Q: The target is a bacterial thioesterase: MARIRLDIPEGLPFVTEVTVRVGDLNYGNHLGNDALLGLLHEARLQFLASLGWSEMDVGGQASIMADAAIVYKSQGRRGDRLRIEVGAGDLTGSGFDVLYRVSQADTGVLVALAKTALVLFDYAQGRPVRLSDDVRARLEGLSA

The starting nanobody, numbered sequentially along its chain, is: EVQLVESGGGLVQAGGSLRLSCVASGIEDDLLFMAWYRQPPGNERDWVATILRDRIFYADSVKGRFTVSRDNAKNTLYLQMNSLEPEDTATYYCWDDEYDIWGQGTLVTVSS

Folding the sequences together gives this model.
Amino acid sequence: MARIRLDIPEGLPFVTEVTVRVGDLNYGNHLGNDALLGLLHEARLQFLASLGWSEMDVGGQASIMADAAIVYKSQGRRGDRLRIEVGAGDLTGSGFDVLYRVSQADTGVLVALAKTALVLFDYAQGRPVRLSDDVRARLEGLSA
Amino acid sequence: EVQLVESGGGLVQAGGSLRLSCVASGIEDDLLFMAWYRQPPGNERDWVATILRDRIFYADSVKGRFTVSRDNAKNTLYLQMNSLEPEDTATYYCWDDEYDIWGQGTLVTVSS
Repeated sequence: MARIRLDIPEGLPFVTEVTVRVGDLNYGNHLGNDALLGLLHEARLQFLASLGWSEMDVGGQASIMADAAIVYKSQGRRGDRLRIEVGAGDLTGSGFDVLYRVSQADTGVLVALAKTALVLFDYAQGRPVRLSDDVRARLEGLSA
Repeated sequence: EVQLVESGGGLVQAGGSLRLSCVASGIEDDLLFMAWYRQPPGNERDWVATILRDRIFYADSVKGRFTVSRDNAKNTLYLQMNSLEPEDTATYYCWDDEYDIWGQGTLVTVSS
């Protein structure tokens, strides 16, 4: 299998900032790969909130993560301020990609590219569900 | 062009079995996220089963009687239907999540 390549556009519509803390460091004293997933999760929650949603309420429907991909570009260190740009990518029948660009806030140096796929999910029935017209229209409006 | 074509429907007596096939064309990747739905005469389309990677979900009304399987080498999704009942009479559709497309359907009629 070839190395993962992610083509994440610049200018994603939502931006937040996080600071790398000592608890985010791996044994080698750099931002841990697992800790980055936690930072992306927080950024994703903020992005969904900016649309009036949460992971349990995307237009009235819960969601589940179907996959995630991360390409690491440079290391983060304690005290680094990371700029995380978040947006929506490809839509499917029941979900959409969330796209991330992570960079050093002061220098713009790229730290990571990522995408996570969210799928609308009915936890009471234990099944995926299709996007409503309202959710689809909202997401399509972001890439305008 | 991505297309889904269902086949294998027909007339069967109650208690019988049928295997439906859904052949996907124009898809180069594995079939990872697909579903079966059915539309009984005069009713809305009902969810039957979903395959999401290696996880399979079934409607309560078909659990234990229907089995979904997939053959990625043939780009085909299957629905094995056993112990058929007249209430299973419907047009059966397959659906692909990635492209949000439906097949044209295959009619299953279960006689008393």

All structures and outcomes here are computed predictions, not measurements.

The first trial changes the binder's threonine 50 to arginine, tryptophan 95 to tyrosine and aspartate 100 to serine. What happens?

A: It ranks far worse than the starting design, which stays. Originally, Thr50 rests against the target's Pro128, Trp95 meets its Gly93 and Arg130, and Asp100 forms salt bridges with its Arg130 and Arg136. The variant cannot be placed reliably, so no single substitution can be blamed.

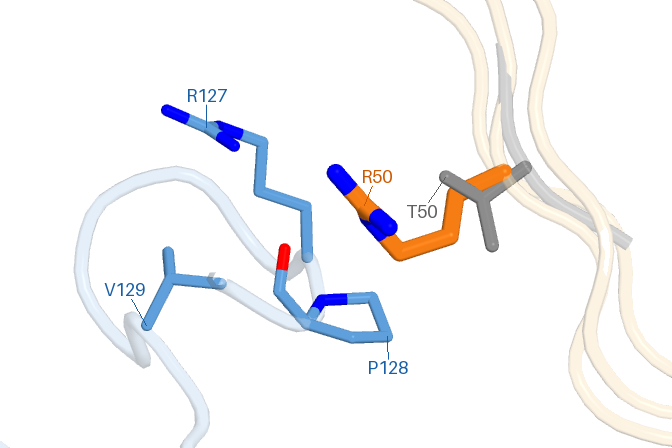
Threonine 50 to arginine, overlaid on the earlier pose near Arg127 and Pro128, with the old side chain gray, the new one orange and target residues blue. Throughout, dashed lines are the polar contacts of just the one model drawn; a bond that most other predictions lack is treated as absent in the text.

Q: What about phenylalanine 33 to leucine, threonine 50 to phenylalanine and arginine 53 to glutamate?

A: It scores about level with the start and is not kept. Leu33 retains the target's Val119 and Pro128 but loses Ser94, while Phe50 adds its Arg127. Position 53 gives up a salt bridge to the target's Asp67, so that bridge may be dispensable, or its loss offset.

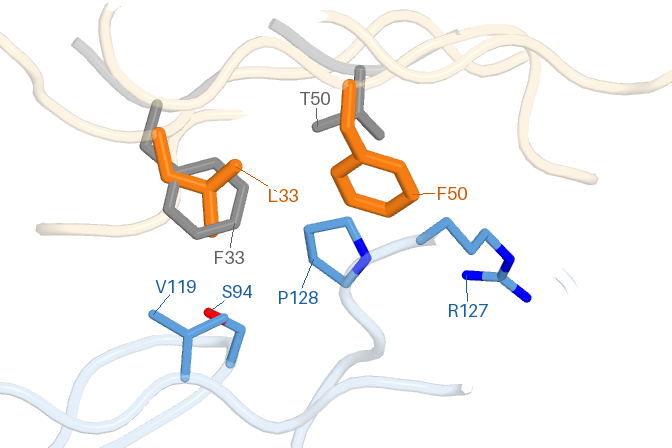
Phenylalanine 33 to leucine and threonine 50 to phenylalanine, with target Ser94, Val119, Arg127 and Pro128.

Q: And phenylalanine 33 to leucine with aspartate 100 to methionine?

A: Predicted affinity rises, making this the best design so far. In CDR3, Met100 trades both salt bridges for contact with the target's Thr92 and Gly93. In CDR1, Leu33 keeps only the target's Pro128, while the binder's Leu32 and Leu52 gain target Ala66 and Val119, respectively. Nonpolar packing may suit this surface, though neither substitution is isolated.

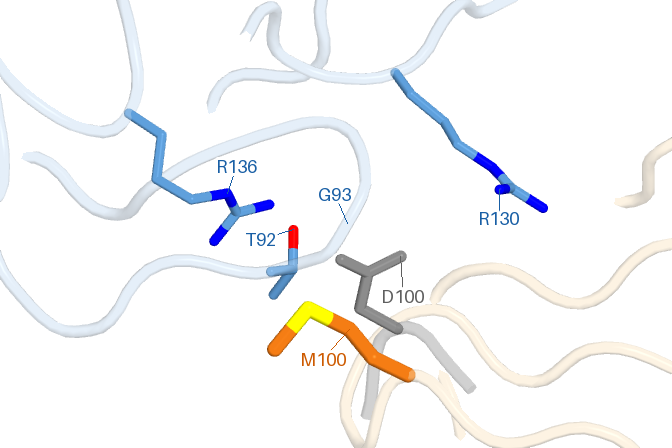
Aspartate 100 to methionine, with target Thr92, Gly93, Arg130 and Arg136.

Q: From there, how does aspartate 97 to tyrosine fare?

A: It scores far below the best design so far and yields no dependable pose. Asp97, in CDR3, hydrogen-bonds with the target's Thr92, Gly93 and Ser94 loop, including a backbone-to-backbone bond to Gly93. A bulky ring probably cannot reproduce that close polar fit.

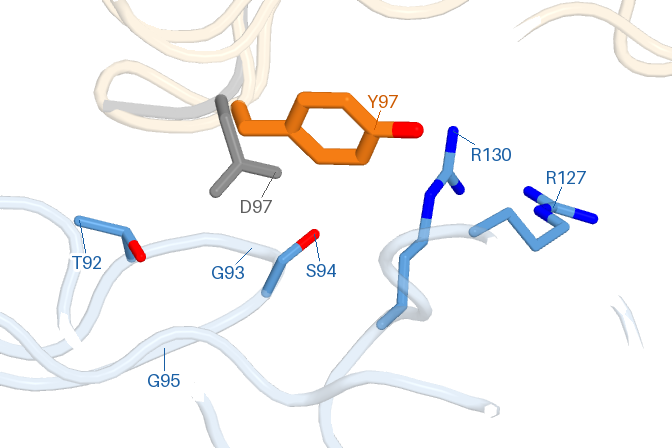
Aspartate 97 to tyrosine, overlaid on the earlier pose beside target Thr92, Gly93 and Ser94.

Q: What does phenylalanine 57 to tyrosine do?

A: The ranking is essentially unchanged, and it is not adopted. This CDR2 ring still lies against the target's Phe121 and Pro128 and adds Arg127, while the binder's Leu52 loses touch with target Ala66. The hydroxyl seems merely tolerated.

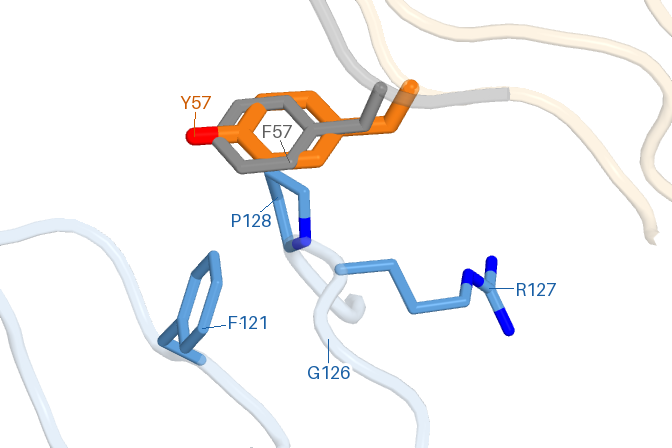
Phenylalanine 57 to tyrosine, with target Phe121, Gly126, Arg127 and Pro128.

Q: How about leucine 32 to phenylalanine with phenylalanine 57 to leucine?

A: The pair is predicted to diminish binding and is dropped. Phe32 adds the target's Val119 to its Ala66 contact, and Leu57 keeps the target's Phe121 and Pro128. These contacts do not explain the decline.

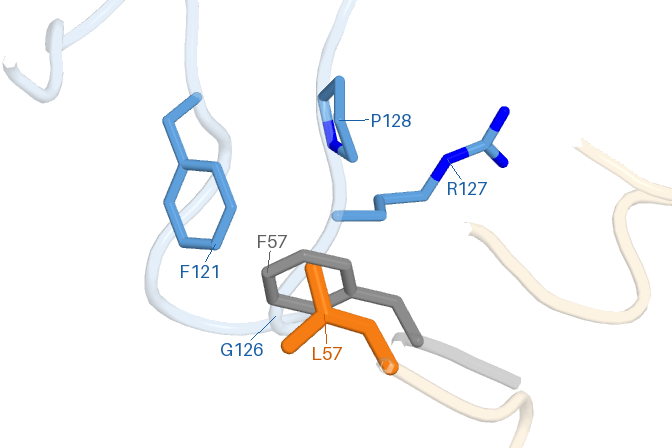
Phenylalanine 57 to leucine, with target Phe121, Gly126, Arg127 and Pro128.

Q: And leucine 32 to phenylalanine with leucine 33 to proline?

A: This ranks far worse than the best design so far. Phe32 moves from the target's Ala66 to its Thr92, position 33 lets go of target Pro128, and the binder's Leu52 loses target Ala66 and Val119. Proline restricts the backbone and may reshape CDR1, though Phe32 could contribute.

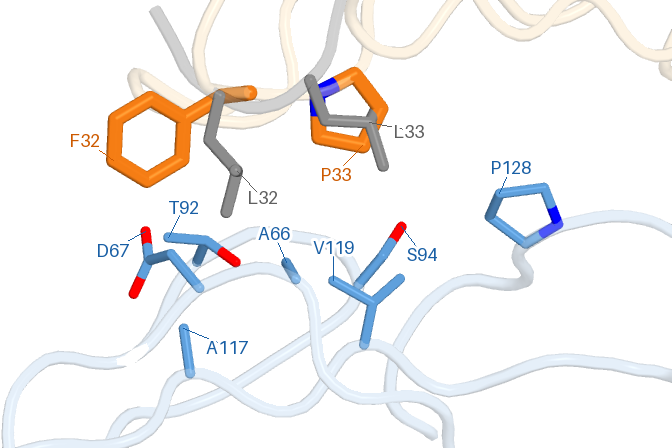
Leucine 32 to phenylalanine and leucine 33 to proline, with target Ala66, Thr92, Val119 and Pro128.

Q: What comes of phenylalanine 57 to tyrosine, glutamate 98 to aspartate and tyrosine 99 to asparagine?

A: The trio scores above the best design so far and replaces it. Tyr57 adds the target's Gly126 and Arg127 to Phe121 and Pro128. Position 98 only grazes target Thr92 before and after, and position 99 makes no lasting contact either way. Since Tyr57 alone was neutral, the CDR3 substitutions may help indirectly, but the contacts do not show how.

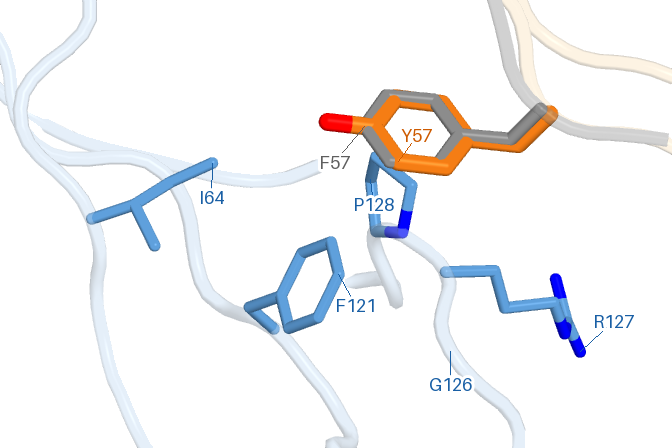
Phenylalanine 57 to tyrosine, with target Ile64, Phe121, Gly126, Arg127 and Pro128.

Q: On that design, what about arginine 53 to leucine?

A: It is predicted to boost binding and becomes the best design so far. The CDR2 salt bridge to the target's Asp67 gives way to contact with its Ala66. The binder's Arg55 now hydrogen-bonds to the backbone of target Met65 and Ala66, and Met100 reaches target Arg136. Leucine plausibly seats the loop better against this strand.

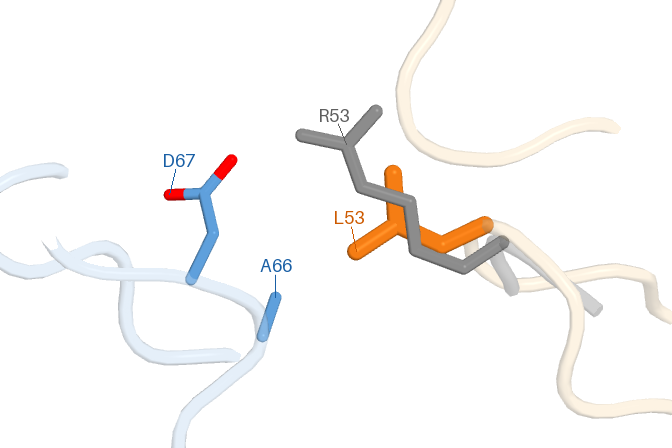
Arginine 53 to leucine, with target Ala66 and Asp67.

Q: Next come threonine 50 to leucine, leucine 53 to valine and arginine 55 to histidine. What is the result?

A: Predicted affinity falls sharply, so none is kept. Leu50 still meets the target's Pro128, but the shorter Val53 only brushes its Ala66, and His55 loses the bonds to its backbone. Met100 also leaves target Arg136. A looser hold on the strand is a likely cause, though the substitutions are not separated.

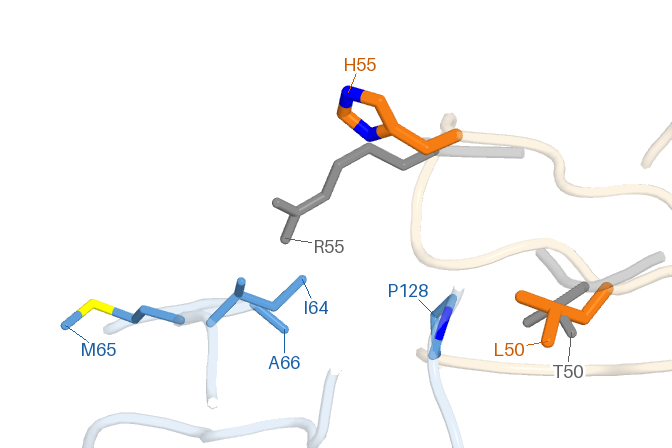
Arginine 55 to histidine and threonine 50 to leucine, with target Met65, Ala66 and Pro128.

Q: How does leucine 32 to isoleucine compare?

A: It ranks worse, and leucine stays. Leu32 sits against the target's Ala66, whereas Ile32 only skims Ala66 and Asp67, and Met100 loses target Arg136. Both side chains are hydrophobic and equal in size, so branching next to the backbone probably spoils the fit.

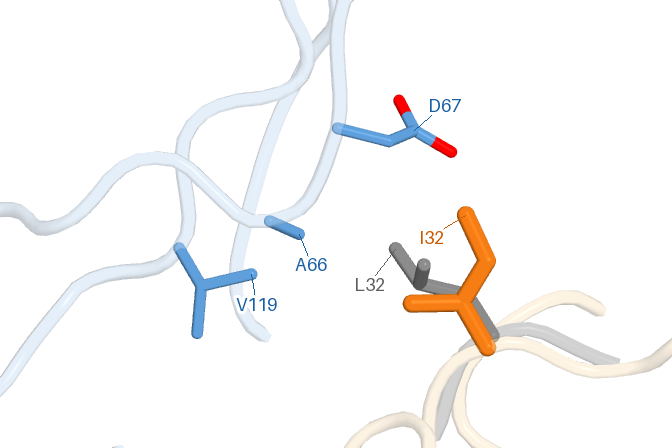
Leucine 32 to isoleucine, with target Ala66, Asp67 and Val119.

Q: And leucine 33 to lysine?

A: It scores far below the best design so far. Lys33 leaves the target's Pro128 and scarcely reaches its Ala117. The binder also loses Leu32's contact with target Ala66 and the hydrogen bonds from Tyr37 to target Arg130 and from Arg55 to target Ala66. A charge seems to suit this nonpolar patch poorly.

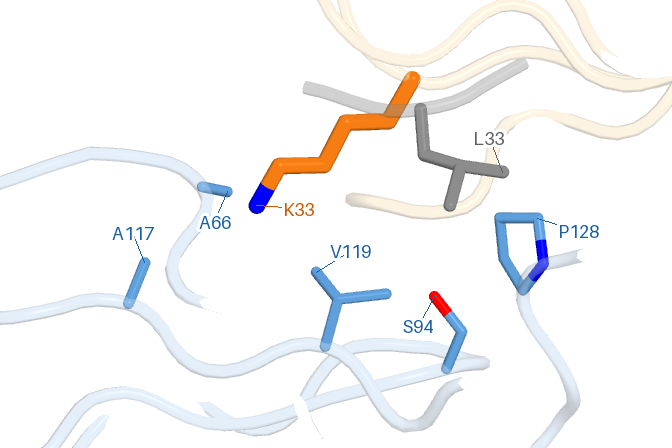
Leucine 33 to lysine, with target Ala66, Ala117, Val119 and Pro128.

Q: What about leucine 32 to tyrosine, threonine 50 to asparagine and methionine 100 to phenylalanine?

A: The combination ranks far worse, with no trustworthy binding position. The replaced residues touched the target at Ala66, at Pro128, and at Thr92, Gly93 and Arg136, respectively. The new rings may crowd their sites, but any of the three could be responsible.

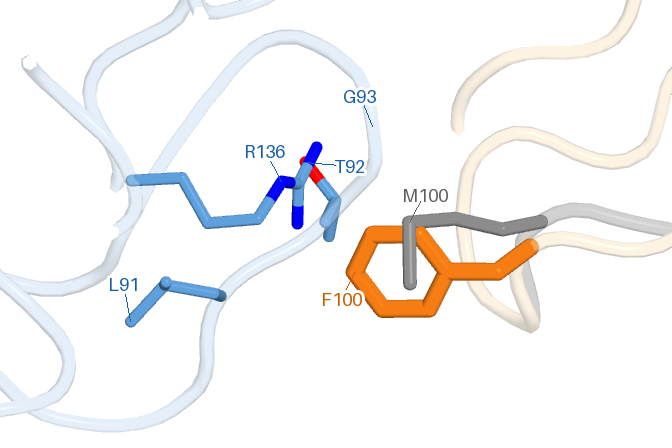
Methionine 100 to phenylalanine, with target Leu91, Thr92, Gly93 and Arg136.

Q: What happens with aspartate 97 to proline?

A: Predicted affinity falls steeply, and the complex has no well-defined arrangement. Proline lacks both the carboxylate and a backbone amide hydrogen, so it probably cannot sustain Asp97's bonds to the target's Thr92, Gly93 and Ser94. As with tyrosine, losing aspartate appears costly.

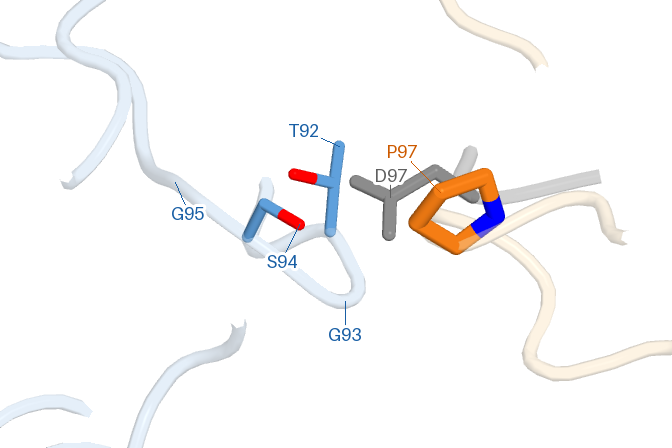
Aspartate 97 to proline, overlaid on the earlier pose beside target Thr92, Gly93 and Ser94.

Q: And arginine 55 to glycine with aspartate 98 to threonine?

A: The pair scores far below the best design so far. Gly55 loses the bonds to the backbone of target Met65 and Ala66, while position 98 stays marginal beside target Leu91 and Thr92. Thr50 and Met100 lose target Pro128 and Arg136, respectively. Removing Arg55 is the likelier cause, though it is not isolated.

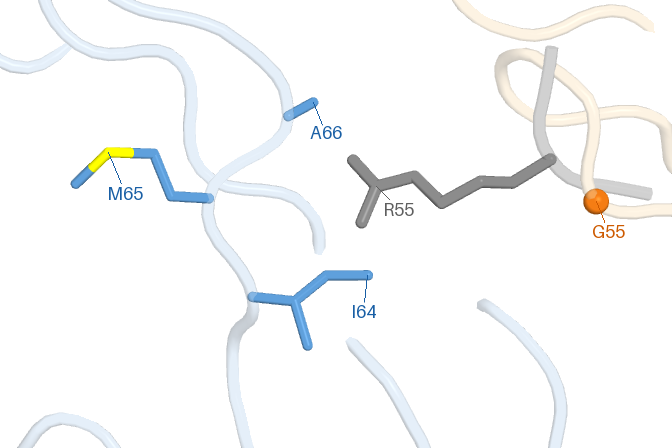
Arginine 55 to glycine, with target Ile64, Met65 and Ala66.

Q: What about leucine 33 to tyrosine, aspartate 98 to threonine and methionine 100 to tyrosine?

A: This ranks far worse and is discarded. No convincing pose emerges to replace Leu33's contact with target Pro128 or Met100's with target Thr92, Gly93 and Arg136. The tyrosines may fit poorly, but the cause is unresolved.

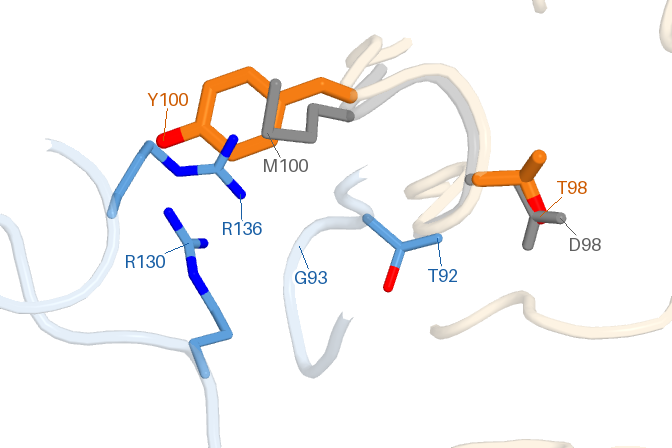
Methionine 100 to tyrosine and aspartate 98 to threonine, with target Thr92, Gly93, Arg130 and Arg136.

Q: Which design is best overall?

A: The one from the arginine 53 to leucine trial, which ranks far better than the start and has a confidently predicted interface. It carries Leu33, Leu53, Tyr57, Asp98, Asn99 and Met100: EVQLVESGGGLVQAGGSLRLSCVASGIEDDLLLMAWYRQPPGNERDWVATILLDRIYYADSVKGRFTVSRDNAKNTLYLQMNSLEPEDTATYYCWDDDNMIWGQGTLVTVSS

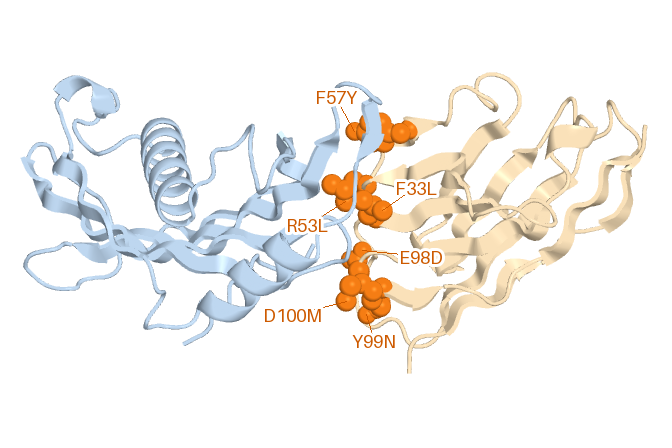
The final complex, with the target pale blue, the binder pale orange and side chains that differ from the start as orange spheres.

Q: What does this target want from a binder?

A: The predictions favor two polar anchors: Asp97 on the target's Thr92 to Ser94 loop and, less certainly, Arg55 on the backbone of its Met65 and Ala66. Around them they favor nonpolar contact: leucines at 32 and 53 against target Ala66, Leu33 against target Pro128, Leu52 against target Val119, phenylalanine or tyrosine at 57 against target Phe121, and Met100 beside target Gly93. The binder's Tyr37, Trp47, Trp95 and Trp102 meet the target's Arg127 or Arg130, though none was varied alone.

The predictions disfavor replacing Asp97, putting lysine at 33 or using isoleucine at 32. Rings at 32 or 100 and proline at 33 also fare badly, but appear only in combinations. The starting salt bridges at 53 and 100 seem unnecessary, since the best design has leucine and methionine in their place.